# Refining a nanobody against a BolA family protein

Our target is a BolA family transcriptional regulator from Alphaproteobacteria, or possibly one domain of it. The site we are looking at consists of a helix near the N terminus, the loop leading into it, and an acidic strand alongside.

Here is the target: MPQLTDRLSRIHELLTEAFQPVELEITDDSAKHAGHAGARPEGETHYSVRIISAAFEGLSRVQIQRSVMLALQQEFDTGLHALALKANAPKS

And here is our starting nanobody: EVQLVESGGGLVQPGGSLRLSCAASGRIHSKGNRAWYRQAPGKGRELVAGINVQDKAKYADSVKGRFTISRDNAKNTLYLQMNSLRPEDTAVYYCAASTRITIRRVLTKEEDYDYWGQGTLVTVSS

This is the structural model for those sequences.
């Protein structure tokens, strides 16, 4: 039988492959935004991500955000409406 | 609609074993954090075990070494293997699921879990 693959799980896989994070927290916030712009009856539209990765070392905040958005482009293309992002390099 | 259905509870003698299952259906996040909680008569609901996306687990001290939480993501099913059961393990056991993935930590607070099953009764009695 085909394995069910949800957006939360796909975001986890995409961010792990792209950034090998040392910290990652992904939350599906879609229920909080039911009835708002970009919401869908099936949900899976609004997410929060906290990510810490050495891949972000030396990057500006704009460069970090762009790299995350590019890693998730297929999700934005298929219904990811909003992403609240907290992304940092590890402190040393 | 998300549904969690526990099974595998029953009556067992002290020292015995049971394996609980929790089948998830609907738009449940296949890799989200999962937990087992229990509620004994006259007590509040307490964490038994939690598991994160990397299969890192945390256990209540009272069950460490006796209980094992595991998951089968392909079946979207959570398990609790309970060995060396004691009368104080008698409780209704609840499966819980979160809308959150974490990689380093395991969610241990009741408010971290958004979906709950109906519970399955485990009775440990001689």

Nothing here is measured: the structures and every effect on binding are a model's predictions. Numbering is sequential along each chain and follows no antibody scheme.

At the start, the binder's CDR3 pairs its backbone with the target strand at L24, I26 and D28, while CDR1 meets target D6, L8, S9 and E13. Every replacement is in the binder, and each variant is built from the running best and compared with it.

## Variant 1: I101R

We begin in CDR3, where I101 rests against target L8 and H12 and pairs its backbone with I26. The predicted verdict on I101R: strongly destabilizing for binding. No reliable pose emerges. Presumably a long, charged side chain fits poorly between helix and strand, and we keep the starting design.

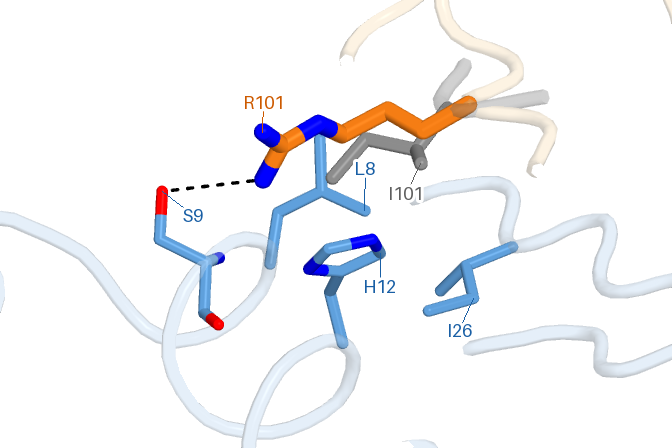
I101R near target L8, H12 and I26, with the old side chain gray, the new one orange and target residues blue. The close-ups each come from a single predicted structure, whose polar contacts are dashed; the text goes by what most predictions agree on, which may be fewer bonds.

## Variant 2: T99N

Binder T99 pairs its backbone with target D28. On the matter of T99N, predicted binding improves. Asparagine keeps the same pairing, and binder R105 now sits near the like-charged target R50, so the contacts do not explain the gain. This becomes the running best.

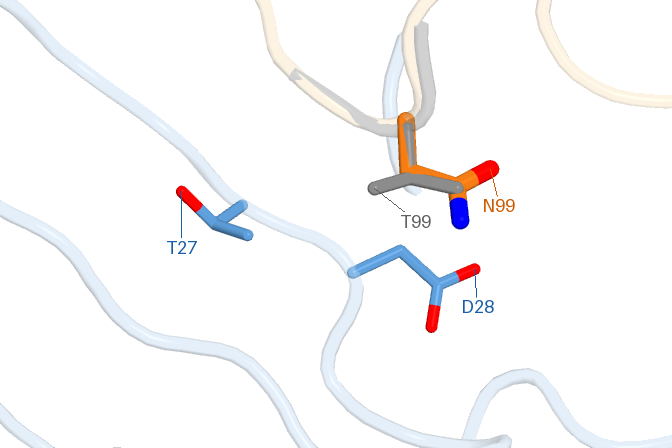
T99N beside target T27 and D28.

## Variant 3: S30P and K31L

In CDR1, S30 hydrogen-bonds to target D6 and S9, while K31 meets target L4 and S9 and forms a salt bridge with E13. Here is the call for S30P with K31L: predicted binding is sharply down.

Both new residues touch only target L4. Binder H29 trades target D28 for S9, and binder V53 leaves target H12. Losing the hydrogen bonds to D6 may contribute, though we cannot separate the replacements.

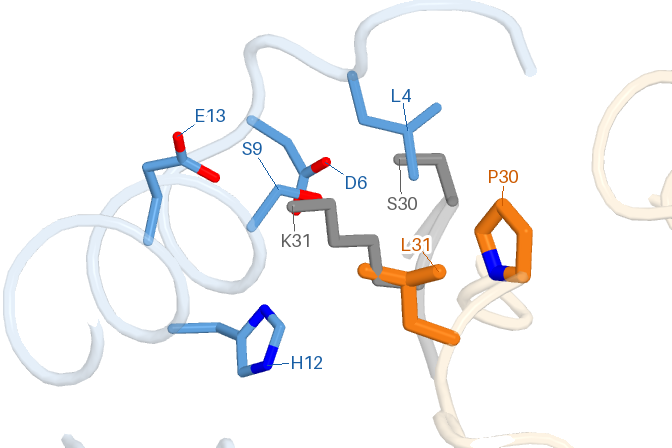
S30P and K31L among target L4, D6, S9 and E13.

## Variant 4: R100Y and I101R

Binder R100 forms a salt bridge with target E25 and a hydrogen bond with T27, while I101 lies against target L8 and H12. Set against the running best, the R100Y and I101R variant is predicted to bind far worse. It cannot be placed with confidence. I101R does similar damage alone, so we learn little about the tyrosine.

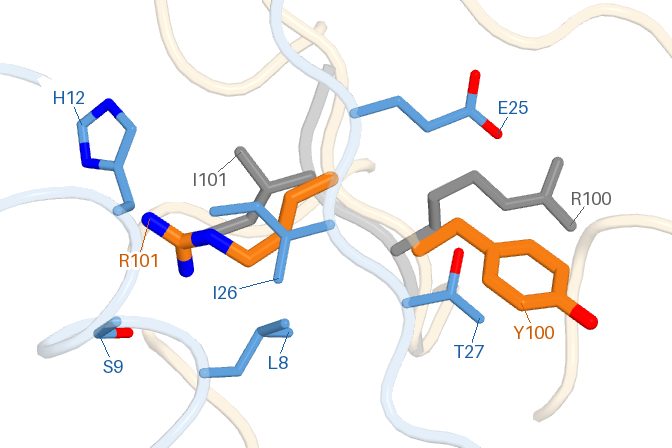
R100Y and I101R laid onto the earlier design's pose, near target L8, H12, E25 and T27.

## Variant 5: S30Y and R100N

Recall that S30 bonds to target D6 and S9, and R100 to target E25 and T27. Binding after S30Y and R100N is reduced, as far as prediction tells us.

Y30 retains only a backbone hydrogen bond to D6, and N100 simply leans on T27. Both loops give up polar contacts, and either loss could matter.

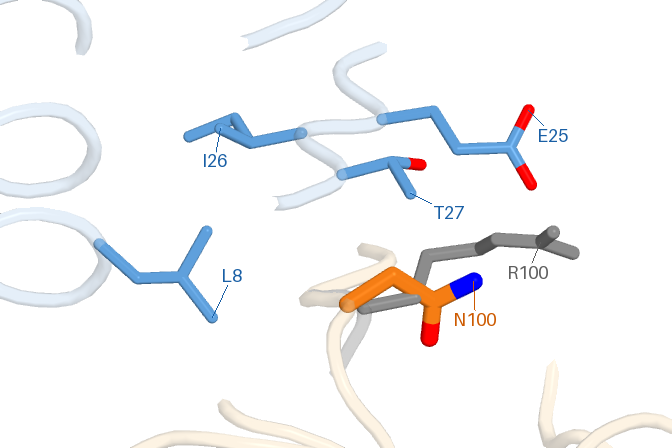
R100N beside target E25, I26 and T27.

## Variant 6: K31Q and R104L

Binder K31 and R104 form salt bridges with target E13 and E23, respectively. The binder with K31Q and R104L is a much weaker predicted hit than the running best. Two positive charges are gone, but without a trustworthy pose we cannot say that charge is the cause.

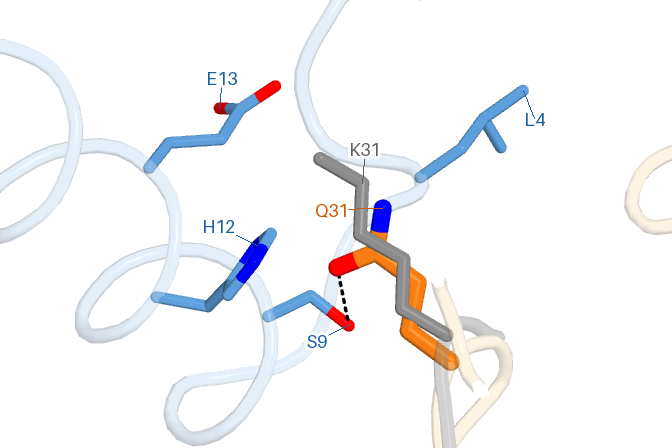
K31Q near target L4, S9, H12 and E13.

## Variant 7: K31Y, I103V and R104M

Those two positions change again, along with I103, which touches target P21, E23 and L24. The computed verdict on K31Y, I103V and R104M: heavily destabilizing for binding. No dependable complex results. Tyrosine might crowd the helix, or valine might leave a gap at the strand, but these are guesses.

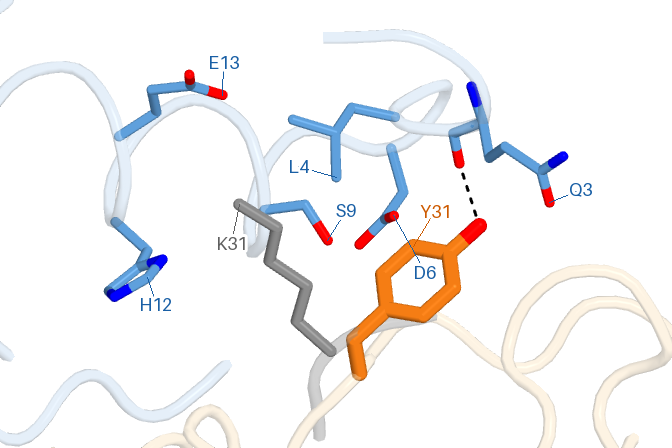
K31Y near target L4, S9, H12 and E13.

## Variant 8: H29S and S30P

Binder H29 touches target L8 and hydrogen-bonds to D28, while S30 bonds to target D6 and S9. As for H29S with S30P, modelled binding improves.

S29 now bonds to D6 and S9 and still touches L8. P30 only grazes the target, and binder K31 loses its backbone bond to S9. Compare variant 3, which has the same proline: here a neighboring serine takes over the hydrogen bonds, which may be what makes proline acceptable. We carry both replacements forward.

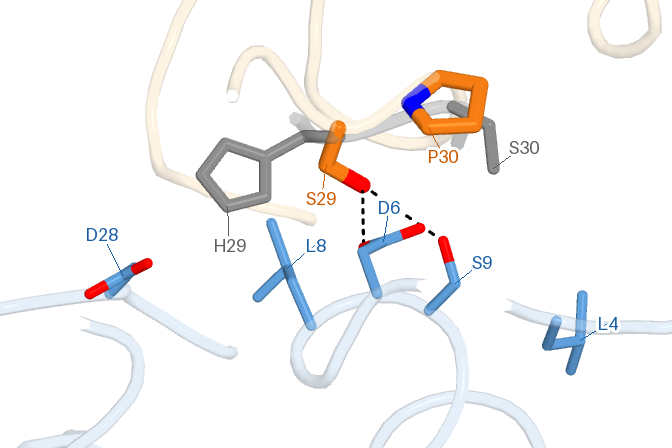
H29S and S30P among target D6, L8, S9 and D28.

## Variant 9: S29V, R100W and T102R

Binder S29 now holds target D6 and S9, R100 engages target E25 and T27, and T102 rests on that same E25. The call for S29V, R100W and T102R: expected binding is far down.

There is no convincing pose to inspect. Valine lacks serine's hydroxyl, and the bulky newcomers may crowd the strand, but no single cause is isolated.

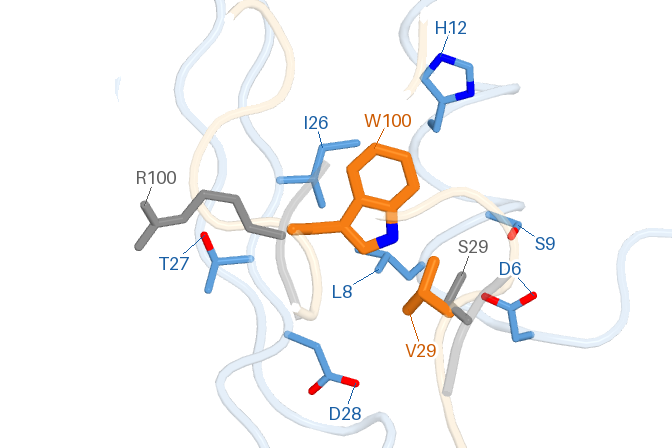
S29V and R100W laid onto the earlier design's pose, near target D6, S9 and T27.

## Variant 10: R104K

Binder R104 lies against target E23 in a salt bridge. Weighed against the running best, the R104K variant is judged about equivalent in predicted binding. Lysine preserves both packing and bridge, suggesting that arginine's particular head group is unnecessary. The running best stays as it is.

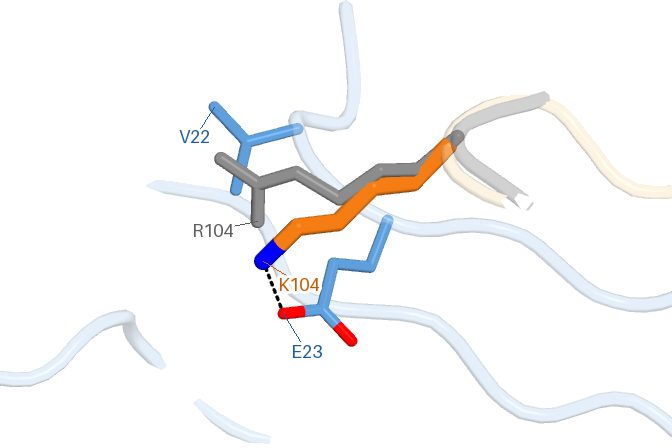
R104K beside target V22 and E23.

## Variant 11: R105T

Binder R105 bridges to target E25 but also sits near the positive target R50. Modelled binding after R105T is essentially unchanged. Threonine makes no lasting contact. Perhaps an attraction and a repulsion disappear together, or perhaps the bridge is worth little. We keep R105.

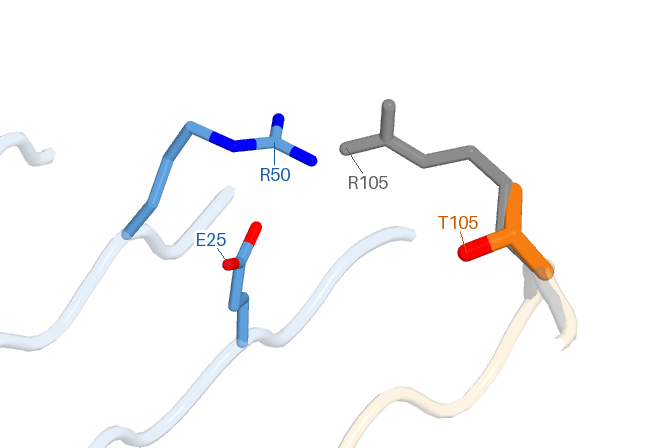
R105T with target E25 and R50.

## Variant 12: K31L, G32S and R104T

Binder K31 touches target S9 and H12 and bridges to E13. G32 has no regular partner, and R104 bridges to target E23. The binder with K31L, G32S and R104T is a stronger predicted hit than the running best.

L31 lies against S9 and H12, S32 brushes target L8, and T104 touches and hydrogen-bonds to E23. Notice that both salt bridges are gone. Exposed charge pairs compete with water, so close packing and a short polar side chain may serve just as well. We cannot assign individual credit, and all three replacements go forward.

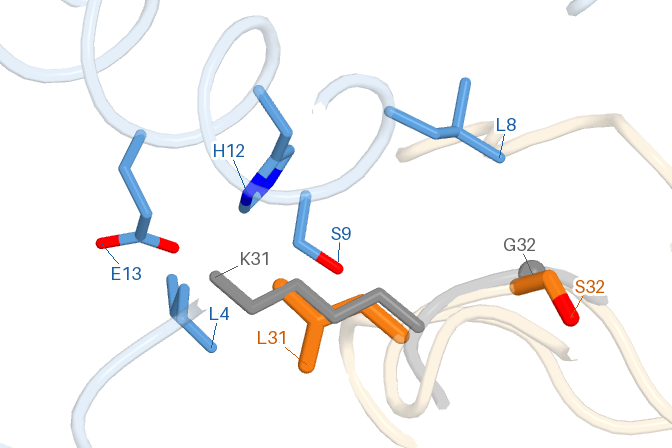
K31L and G32S near target L8, S9, H12 and E13.

## Variant 13: S29G and P30N

Binder S29 bonds to target D6 and S9, which P30 only skims. The predicted verdict on S29G with P30N: roughly neutral for binding.

Glycine makes little contact, but the N30 backbone now bonds to D6 and S9, and the L31 backbone to S9. Binder R27 also gains a salt bridge with target E44. These contacts seem to make up for the missing serine. We adopt neither replacement.

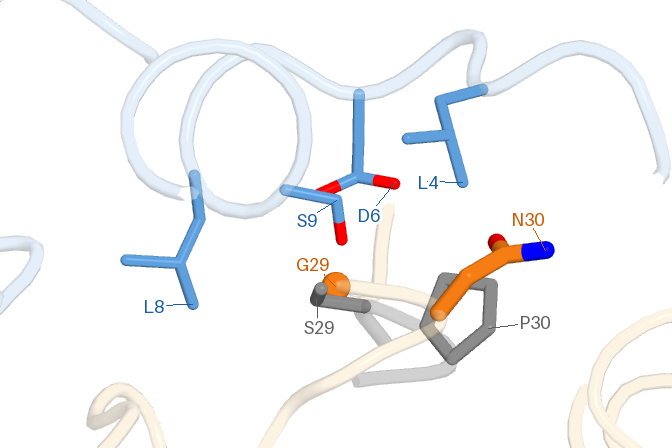
S29G and P30N near target D6, L8 and S9.

## Variant 14: R105T and D114Q

Binder R105 lies against target E25 and bridges to it, while D114 has no steady target partner. On the matter of R105T with D114Q, computed binding is about the same.

Neither new residue engages the target. Binder R100 gives up its hydrogen bond to target T27 and bridges to E25, possibly covering for the lost arginine. The running best stands.

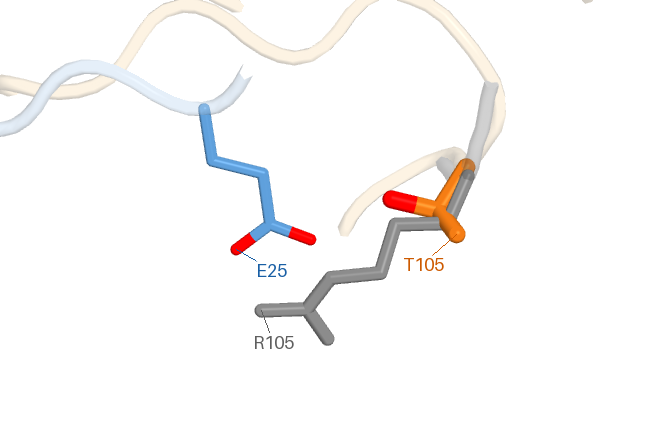
R105T beside target E25.

## Variant 15: P30Y, T102L and I103V

Binder P30 skims target D6 and S9, T102 touches target E25, and I103 spans target P21, E23 and L24. Here is the call for P30Y, T102L and I103V: predicted binding is steeply down.

L102 still touches E25, but V103 retains only L24. Y30 reaches target P2, while binder S29 loses its bond to D6 and binder V53 leaves target H12. Thinner packing at 103 and a disturbed CDR1 are both plausible causes.

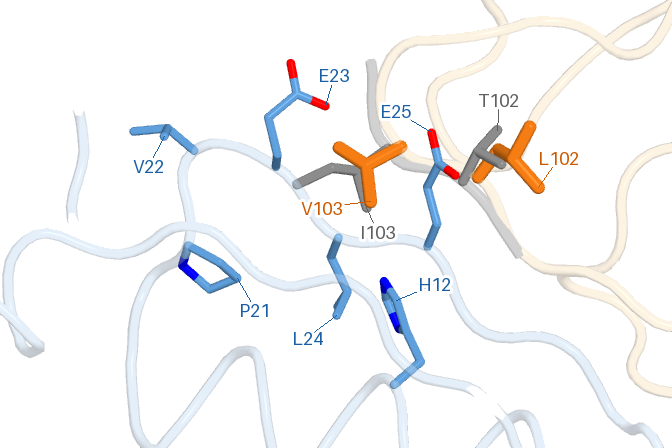
T102L and I103V along target P21, E23, L24 and E25.

## Variant 16: R100K

In the running best, R100 touches and hydrogen-bonds to target T27. The R100K variant is judged comparable in modelled binding. Lysine keeps those contacts and adds a bridge to target E25, while binder N99 loses its packing against target D28. Either long, positive side chain seems to suit this acidic strand, and we stay with arginine.

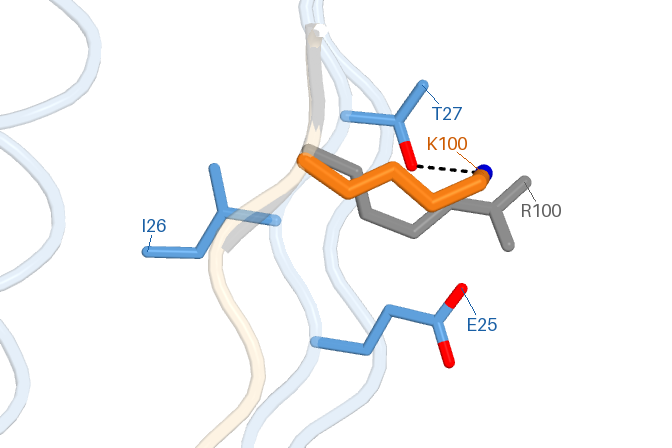
R100K beside target E25, I26 and T27.

## Variant 17: L31I, N99T and T104I

Binder L31 touches target S9 and H12, N99 pairs with target D28, and T104 hydrogen-bonds to target E23. Binding after L31I, N99T and T104I is reduced, by the model's estimate.

I31 adds contact with target L8, and T99 keeps the pairing and adds a hydrogen bond. But I104 cannot bond to E23, and binder V53 and I103 lose target H12 and P21, respectively. Given variant 2, the return to threonine at 99 may contribute, as may the lost hydroxyl at 104.

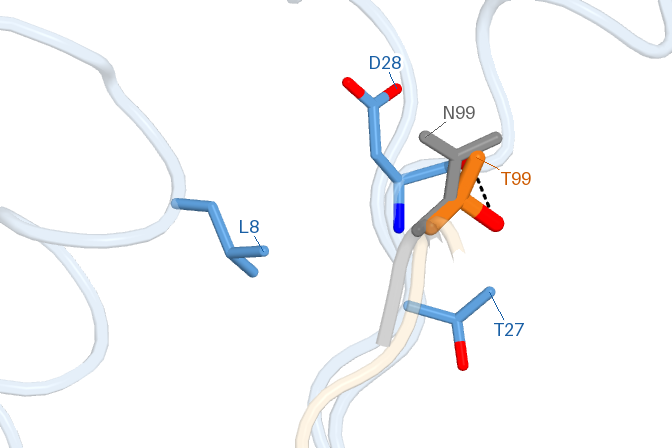
N99T near target L8, T27 and D28.

## Variant 18: S29K, S32M and R105G

Binder S29 bonds to target D6 and S9, S32 brushes target L8, and R105 bridges to target E25. The binder with S29K, S32M and R105G is a weaker predicted hit than the running best.

K29 bridges to target E44, M32 lies against target L8 and D28, and G105 makes no stable contact. The new interactions apparently fail to repay the losses, which include serine's hydrogen bonds to D6 and S9.

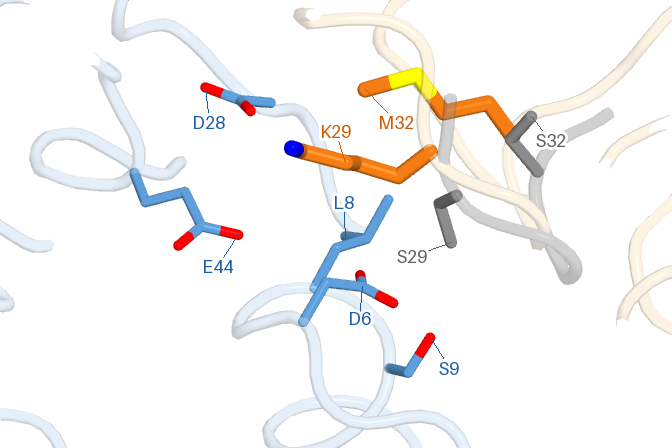
S29K and S32M among target D6, L8, D28 and E44.

## Variant 19: P30Q

Binder P30 makes only glancing contact with target D6 and S9. The computed verdict on P30Q: about neutral for binding.

Glutamine bonds to the backbone of target T5, and its own backbone bonds to D6 and S9. Binder L31 gains a backbone bond to S9 but leaves target H12. The extra bonds may merely replace bonds to water, and we keep proline.

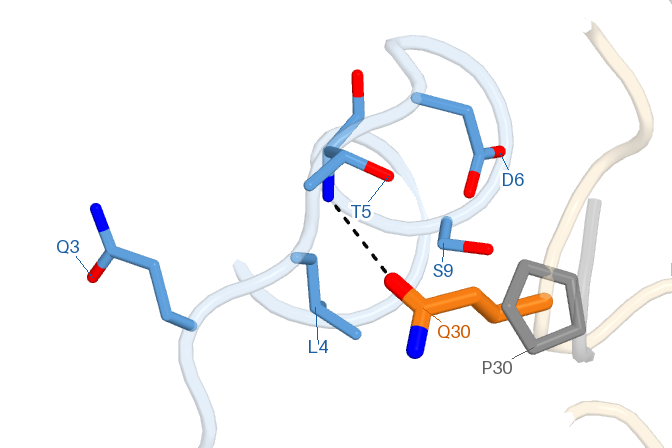
P30Q near target T5, D6 and S9.

## The final design

The overall best is variant 12, carrying H29S, S30P, K31L, G32S, T99N and R104T. It is predicted to bind far better than the start, and its interface is modelled with confidence.

Its sequence is: EVQLVESGGGLVQPGGSLRLSCAASGRISPLSNRAWYRQAPGKGRELVAGINVQDKAKYADSVKGRFTISRDNAKNTLYLQMNSLRPEDTAVYYCAASNRITITRVLTKEEDYDYWGQGTLVTVSS

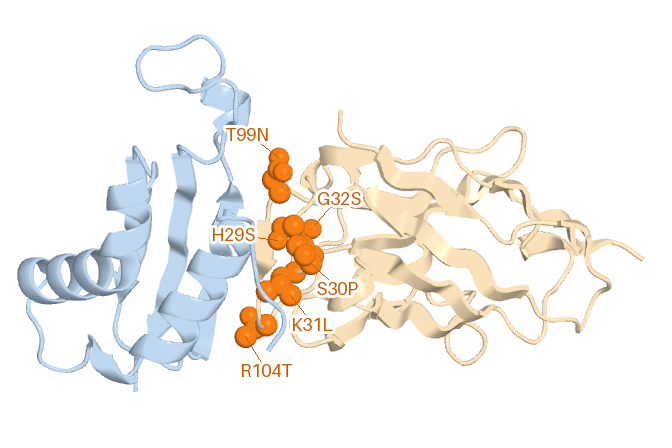
The whole final complex, with the target pale blue, the binder pale orange and side chains that differ from the start as orange spheres.

## What this target wants

The predictions favor a CDR3 that runs along the target strand, with binder 99, 101 and 103 pairing backbones with target D28, I26 and L24. They prefer asparagine to threonine at 99. They retain hydrophobic isoleucine at 101, against target L8 and H12, and at 103, against target P21 and L24, although 103 is never varied alone.

Facing the strand's acidic side chains, they accept arginine or lysine at binder 100, retain threonine at 102, and favor a residue at 104 that can bond to target E23, charged or not. The charge at binder 105 looks dispensable.

In CDR1, they favor hydrogen bonds to target D6 and S9, supplied by a small serine or by the loop's backbone. With those in place, binder 30 tolerates proline, asparagine or glutamine, and leucine at 31 can lie against the target helix.

The clearest thing to avoid is arginine at binder 101. Tyrosine at 30, valine at 103 and nonpolar residues at 104 are also suspect, though they appear only alongside other replacements. Overall, the predictions favor preserving the fit along the strand and the hydrogen bonds at the start of the helix over collecting salt bridges.